An arginine juts from a helix of this glutaredoxin domain-containing protein from Eubacteriales, offering a binder both a charged tip and a long stem to lie against. The binder here is a nanobody, numbered sequentially along its chain rather than by an antibody scheme. All structures and binding outcomes below are computed predictions, not laboratory measurements.

Target sequence: MMKLYGAPICSTCREVKQLLDDKGIPYEYIDITASTKDLRAFLAMRDSMPIYDAVKAEGRIGIPTFVWEDGSVTLDTDWLSAGGACTDC

Starting nanobody: QWQLVESGGGLVQAGGSLRLSCTASGFTSDPPFMGWYRQTAGNEREWVAFIIGAGLTDYADSVKGRFTISRDNAKNTVYLQMNSLKPEDTAVYYCAALGESRGDLYLYWGQGTPVTVSS

Predicted structure:
Amino acid sequence: MMKLYGAPICSTCREVKQLLDDKGIPYEYIDITASTKDLRAFLAMRDSMPIYDAVKAEGRIGIPTFVWEDGSVTLDTDWLSAGGACTDC
Amino acid sequence: QWQLVESGGGLVQAGGSLRLSCTASGFTSDPPFMGWYRQTAGNEREWVAFIIGAGLTDYADSVKGRFTISRDNAKNTVYLQMNSLKPEDTAVYYCAALGESRGDLYLYWGQGTPVTVSS
Repeated sequence: MMKLYGAPICSTCREVKQLLDDKGIPYEYIDITASTKDLRAFLAMRDSMPIYDAVKAEGRIGIPTFVWEDGSVTLDTDWLSAGGACTDC
Repeated sequence: QWQLVESGGGLVQAGGSLRLSCTASGFTSDPPFMGWYRQTAGNEREWVAFIIGAGLTDYADSVKGRFTISRDNAKNTVYLQMNSLKPEDTAVYYCAALGESRGDLYLYWGQGTPVTVSS
């Protein structure tokens, strides 16, 4: 099952959750602001993986983050968007 | 707009203690994350302690048992009590807070407070 790392204060994360629910796509939601274990796991990815370089340069934390069953990590939301949505925020 | 102000850094002998503080202002809601990072010359900033939610804390292995993070909920101020300091703890210490702007979460930084631990 795909993991979605996010936080309740993040509106893009809320939009992504709604789109996943609407499309019936199963996911495990991980709130990085509710658990030190989950935050530590997220920071380990953020601190080590080059996919985060651009968001770090922009000063962003890097959520939502998708972690797929095969272990791959992606940040873009274009695969869910019906166009016109902010995906780089 | 966020503003983070650190204080409490300075020069201390090995084995000594310092207490850092950081006050966040200009926020629209309480930050869901506040923490301390440190940076040595030629290296990237690394987290050393953070506090989330109602008071959940964690520490980098290198500082566990020696450093304690705490928060004054009424003032949006976090503290880092640094005990049993070692020369390896010499760094510029940065306060960090997570804030929301237009749907995204940003990690905001203070200007840094230098800590030097002499042997």

That arginine is the target's R40, which starts out in salt bridges with the nanobody's D58 and D61. CDR2 lies along the same helix, while CDR3 reaches the target loops around I9 and I61. Each candidate is made from the incumbent, the best design so far, and every mutation is in the nanobody.

The first candidate combines I52R, G103I and Y106T. I52 in CDR2 rests on target T33, S35, T36 and L39. In CDR3, G103 grazes target C10 to T12, and Y106 covers target G59 and R60. Predicted affinity is far lower, with no reliable binding pose. Crowding or the lost aromatic ring could be responsible, but the three effects cannot be separated.

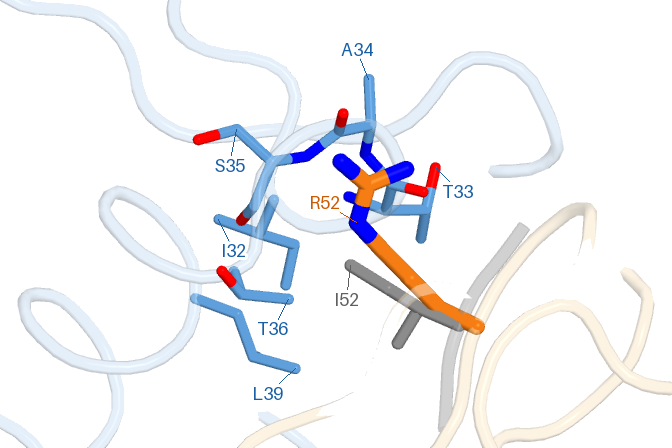
I52R is overlaid on the incumbent's pose near target T33, T36 and L39, with the old side chain gray, the new one orange and target residues blue. Only one of the repeated predictions is pictured each time, with dashes for its possible hydrogen bonds; the text counts only contacts that most of the models share.

Next come F50L, L105R and L107T. F50 lies against target T36, L39 and L43, and L105 nestles among target I9, C10, I61 and I63. The backbones of L105 and L107 hydrogen-bond to target I61 and G59. This candidate is far inferior by the score and cannot be placed with confidence. Putting a charge in L105's greasy niche is one plausible cause.

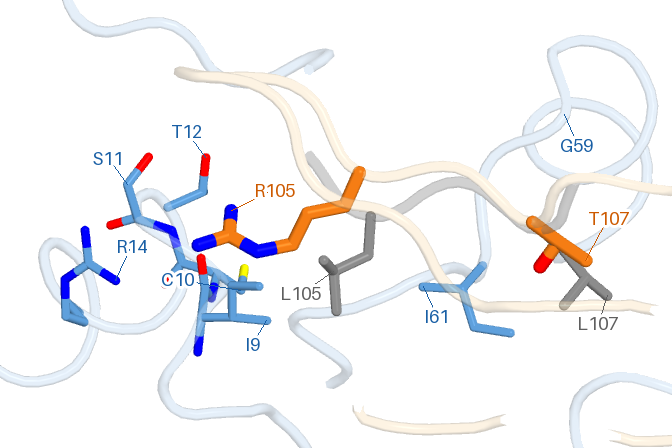
L105R and L107T are overlaid on the incumbent's pose near target I9, C10, G59 and I61.

G99A adds a methyl group at a CDR3 position with no lasting target contact. Predicted affinity is lower. The alanine also stays clear of the target, and the nanobody's D104 gains a salt bridge to target R60, so the contacts do not explain the loss.

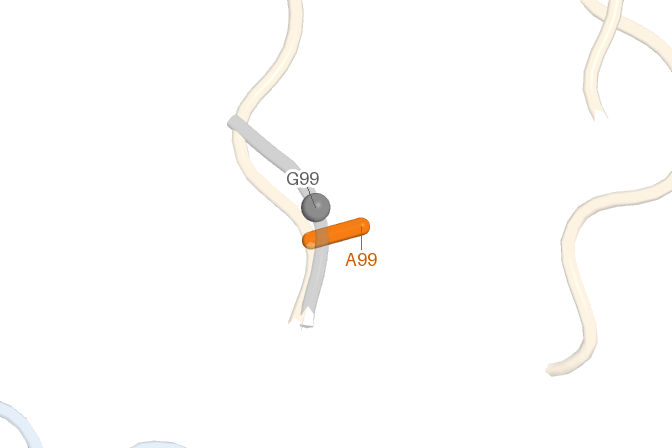
G99A is shown with no target residue close enough to draw.

A54N puts an amide on a CDR2 residue that has no steady partner. By the score, it is inferior. The asparagine only brushes target A34. The nanobody's I52 trades target T33 and L39 for A34, and its Y59 loses a backbone hydrogen bond to target R40, suggesting that CDR2 sits less well.

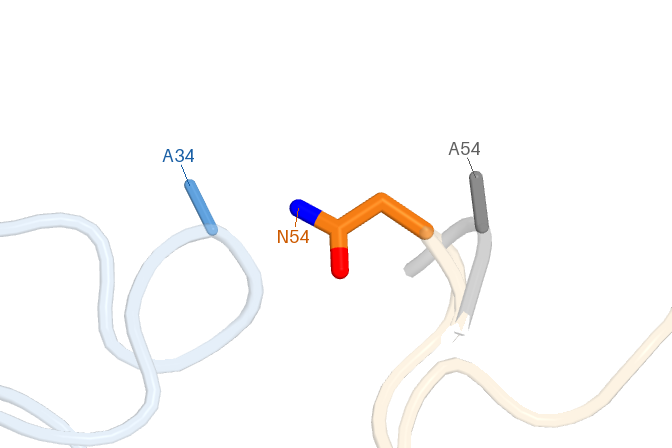
A54N is shown beside target A34.

A54E, S101P and R102S alter three loop residues, none in regular contact with the target. Predicted affinity is much lower, and no convincing complex forms. The proline may distort CDR3, or the more negative charge may be unwelcome.

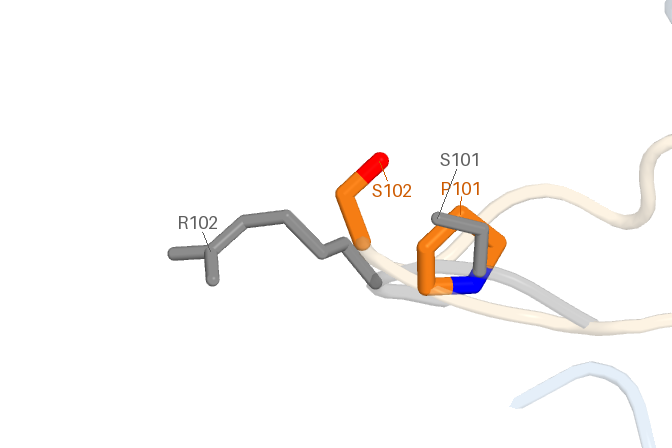
R102S and S101P are shown with no target residue in drawing range.

F33M, G53S and L56G arrive together. F33 in CDR1 leans on target L39, while in CDR2, G53 skims target T33 and L56 skims target A34 and T36. The candidate is superior by the score and becomes the incumbent. M33 keeps the L39 contact, the G103 backbone gains a hydrogen bond to target S11, and D104 pairs with target R60, although F50 and I52 lose some packing. Shedding bulk may let the nanobody settle toward its CDR3 side, but no single mutation can take the credit.

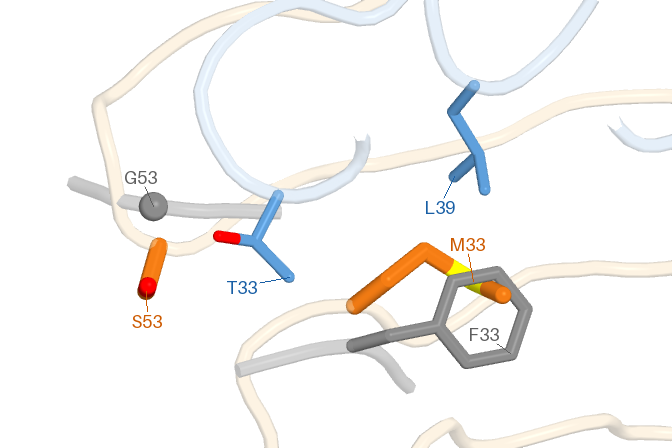
F33M and G53S are shown with target T33 and L39.

D58E lengthens the CDR2 acid that touches target T36 and pairs with target R40. Predicted affinity is about the same, so the incumbent stays. The glutamate keeps the salt bridge and lies along R40, which suggests that either acid can serve here.

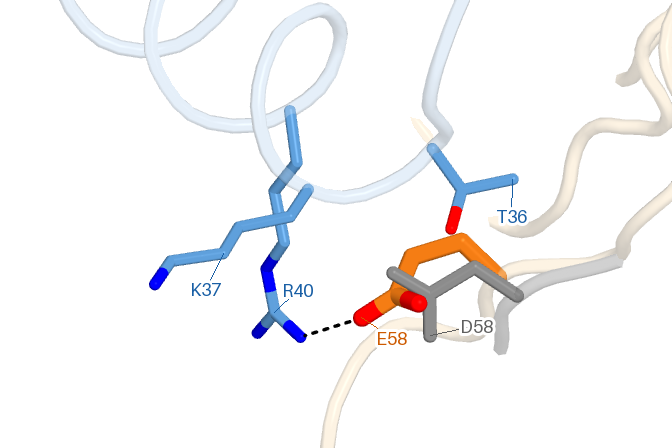
D58E is shown with target T36, K37 and R40.

Y106F removes the hydroxyl from the ring covering target G59 and R60. The score is essentially level, and tyrosine is kept. Phenylalanine covers the same two residues, so the ring probably does the work.

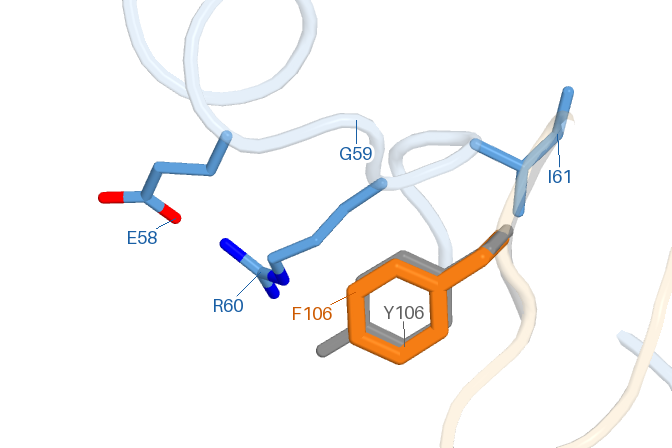
Y106F is shown with target E58, G59, R60 and I61.

P31L replaces a CDR1 proline that makes no consistent target contact. Predicted affinity is higher, and the mutation is carried forward. Leucine makes no steady contact either, and D104 loses its salt bridge to target R60. The contacts leave this gain unexplained, though freeing the backbone from proline's ring might help CDR1.

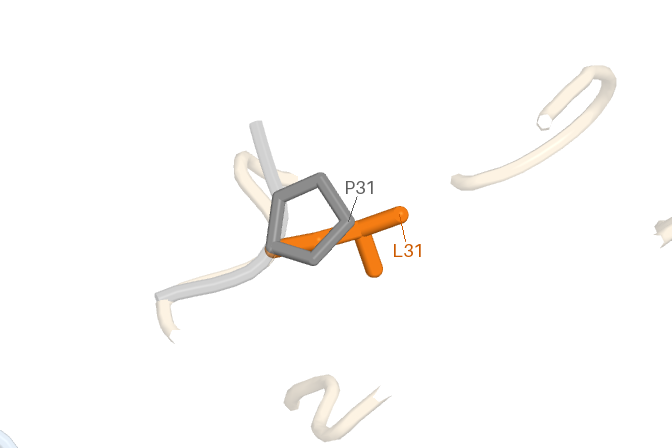
P31L is shown with no target residue near enough to include.

I52T puts a smaller, polar side chain where isoleucine now presses on target S35 and T36. The result is inferior by the score. Threonine hardly reaches T36, and gains elsewhere, including a hydrogen bond from the nanobody's D58 to that residue, apparently fail to replace the lost packing.

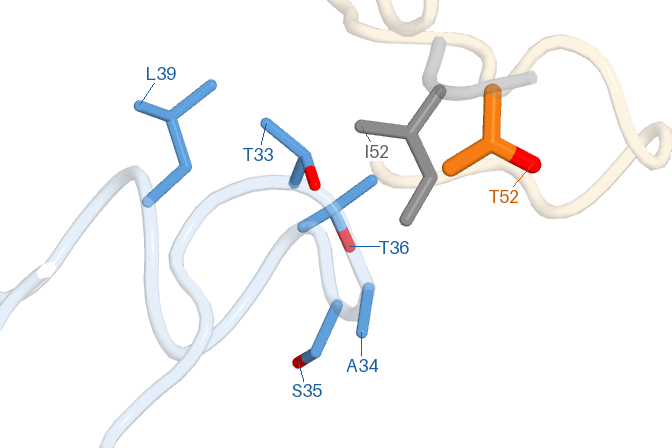
I52T is shown with target T33 to T36 and L39.

D104L, Y106D and L107G rework part of CDR3. D104 touches target R60, Y106 spans target G59 and R60, and L107 bonds to the G59 backbone while resting on target I61. Predicted affinity is far lower, and the pose becomes uncertain. Removing a ring and adding a flexible glycine may loosen the stretch that pairs with this target loop.

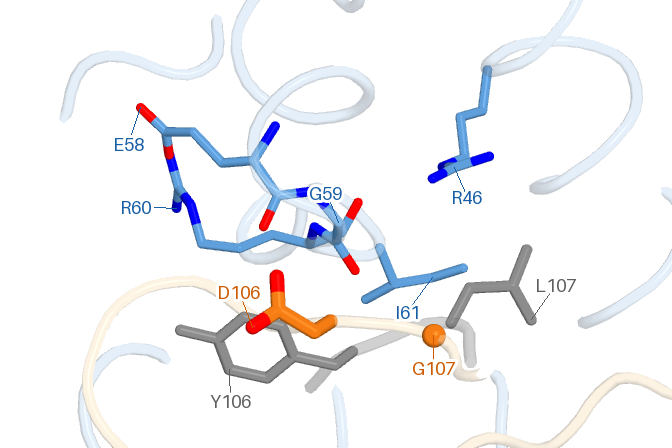
Y106D and L107G are overlaid on the incumbent's pose near target G59, R60 and I61.

A54N and G99A return, joined by S101D. Of the old residues, only A54 meets the target, lightly, at T33 and A34. The candidate roughly ties with the incumbent and is not adopted. N54 hydrogen-bonds to the backbone of target A34, and the nanobody's Y59 and D61 regain their bonds to target R40. D58 slips off target T36, which may offset those gains.

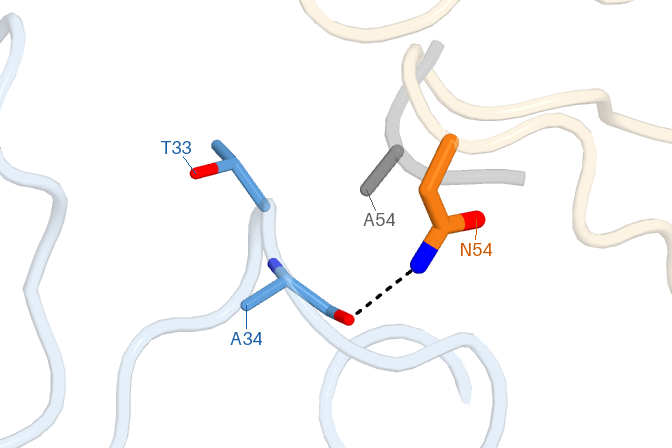
A54N is shown with target T33 and A34.

A54V enlarges the same alanine at the edge of target T33 and A34. Predicted affinity is about unchanged, and alanine stays. Valine sits more firmly against A34, but extra packing on this rim seems to be worth little.

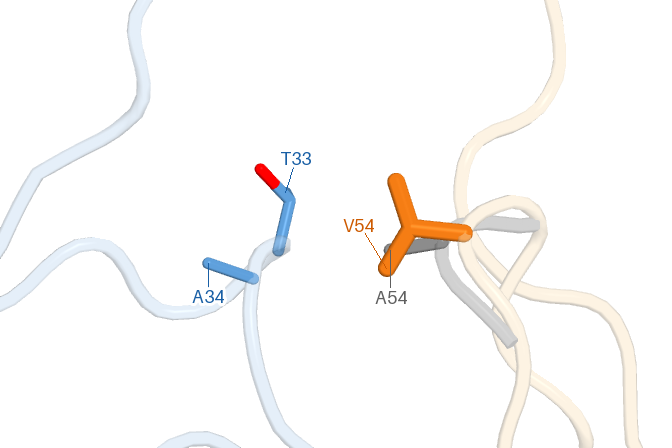
A54V is shown next to target T33 and A34.

F50S, I52Y and G56F redistribute bulk across CDR2. F50 currently contacts target L39, R40 and L43, I52 meets target S35 and T36, and G56 just reaches T36. By the score this is far inferior, and no dependable pose emerges. The set probably strips cover from the helix while forcing rings in where there is little room.

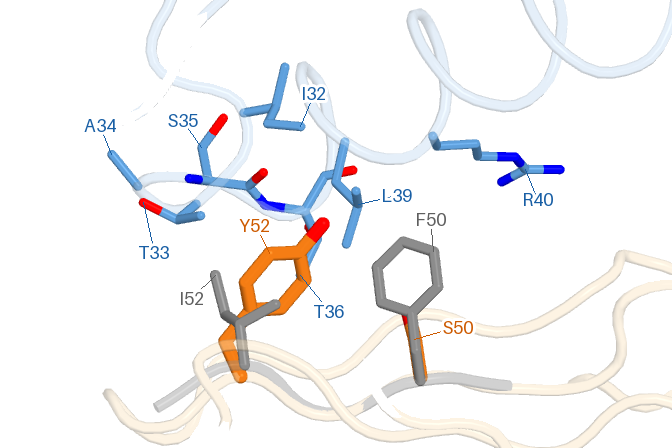
I52Y and F50S are overlaid on the incumbent's pose near target S35, T36, L39 and R40.

Another candidate joins T28I to A54N and G99A. T28 in CDR1 and G99 have no stable target contact, and A54 grazes target T33 and A34. Predicted affinity is higher, so all three enter the incumbent. I28 and A99 stay off the target, and N54 only brushes A34. The nanobody's Y59 and D61 bond to target R40 and its D104 to target R60, while P32 leaves target I9 and D58 leaves target T36.

A54N and G99A are each inferior alone in the starting design, and neutral together with S101D. The difference from that neutral candidate lies in having I28, keeping S101, or both, presumably through an indirect effect on the loops.

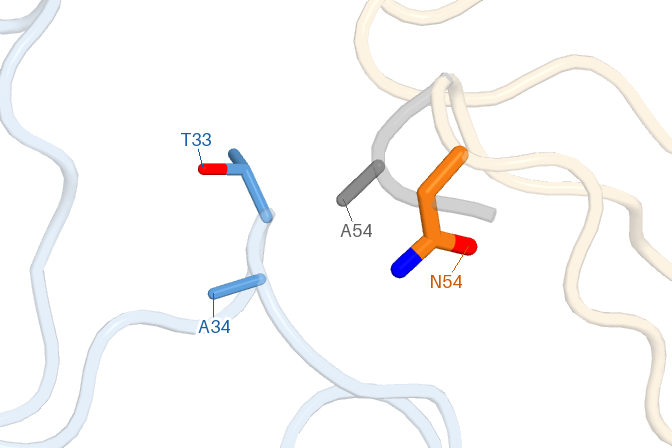
A54N is shown alongside target T33 and A34.

D58W, Y59W and L98Q touch both halves of the site. D58 forms a salt bridge with target R40, the Y59 backbone bonds to the same arginine, and L98 rests on target I61. The candidate is far inferior by the score, with no trustworthy pose. Replacing an acidic partner of R40 with a bulky ring is a likely contributor.

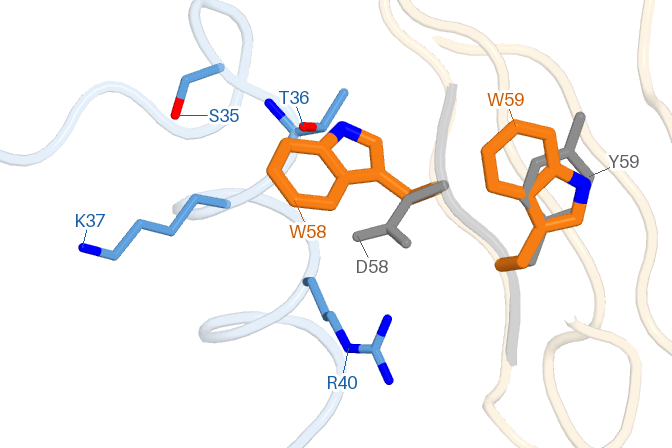
D58W and Y59W are overlaid on the incumbent's pose near target T36, K37 and R40.

F50Y, Y59W and L98I keep each side chain in its chemical family. F50 spans target T36, L39, R40 and L43, Y59 bonds to R40, and L98 meets target I61. Predicted affinity is much lower. I98 still reaches I61, but Y50 retains only L39, W59 merely skims R40, and the nanobody's D61 loses its salt bridge. The damage appears to lie along the helix, where an added hydroxyl or a larger ring may not fit.

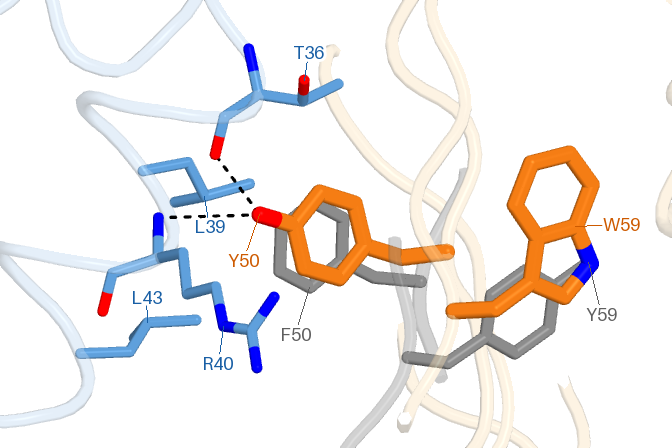
F50Y and Y59W are shown with target T36, L39, R40 and L43.

G56L, L98A and E100D lengthen one side chain and shorten two. G56 sits at the fringe of target T36, L98 touches target I61, and E100 lies on target I9. This set is inferior by the score. L56 adds little contact and D100 still meets I9, but A98 scarcely reaches I61 and the nanobody's L105 loses I9. Thinner hydrophobic packing under CDR3 is a reasonable explanation.

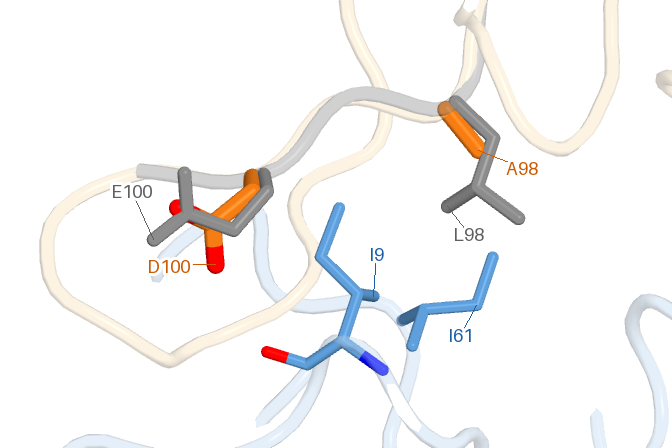
E100D and L98A are shown with target I9 and I61.

M33Y, F50H and Y106E change the methionine on target L39, the ring across the target helix and the ring over target G59 and R60. Predicted affinity is far lower, and the nanobody has no well-defined placement. Making three packing residues more polar at once may weaken both halves of the interface.

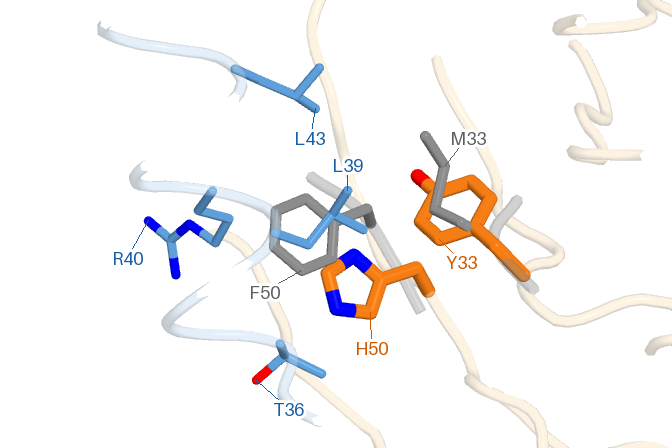
F50H and M33Y are shown with target T36, L39, R40 and L43.

The best design overall is the incumbent carrying T28I, P31L, F33M, G53S, A54N, L56G and G99A. It is far superior to the starting nanobody by the score, and its interface is predicted with confidence.

Final nanobody: QWQLVESGGGLVQAGGSLRLSCTASGFISDLPMMGWYRQTAGNEREWVAFIISNGGTDYADSVKGRFTISRDNAKNTVYLQMNSLKPEDTAVYYCAALAESRGDLYLYWGQGTPVTVSS

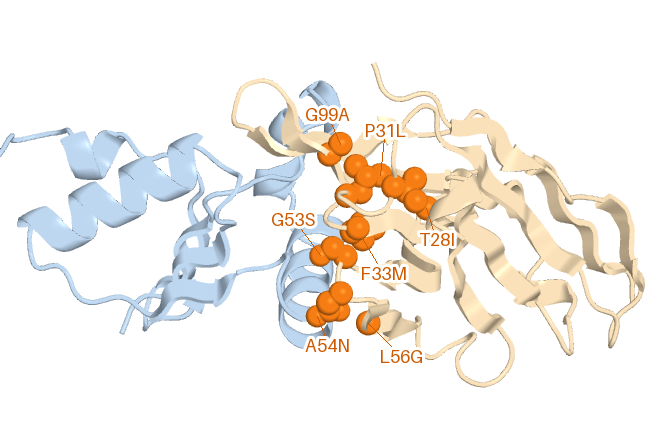
The whole final complex is shown with the target pale blue, the nanobody pale orange and the side chains that differ from the start as orange spheres.

Along the target helix, the predictions favor hydrophobic cover next to negative charge. The nanobody's F50 spreads over target T36, L39, R40 and L43, its M33 meets L39, and its I52 fits target S35 and T36 better than threonine does. Target R40 is held by the nanobody's W47 ring, Y59 backbone and acids at 58 and 61, with aspartate and glutamate about equal at 58.

At the target loops, they favor a CDR3 that combines packing with backbone hydrogen bonds. L98 and L105 supply aliphatic bulk around target I61, and position 106 suits an aromatic ring, with or without a hydroxyl. The backbones of G103, L105 and L107 pair with target S11, I61 and G59. The salt bridge from D104 to target R60 is a poor guide, since predicted affinity does not follow it.

The predictions argue against shrinking these packing residues, making them polar or charged, or crowding the helix with larger rings, though most of that evidence comes from combined mutations. They favor keeping this core and varying its surroundings, especially CDR1, where residues with no steady target contact can still matter.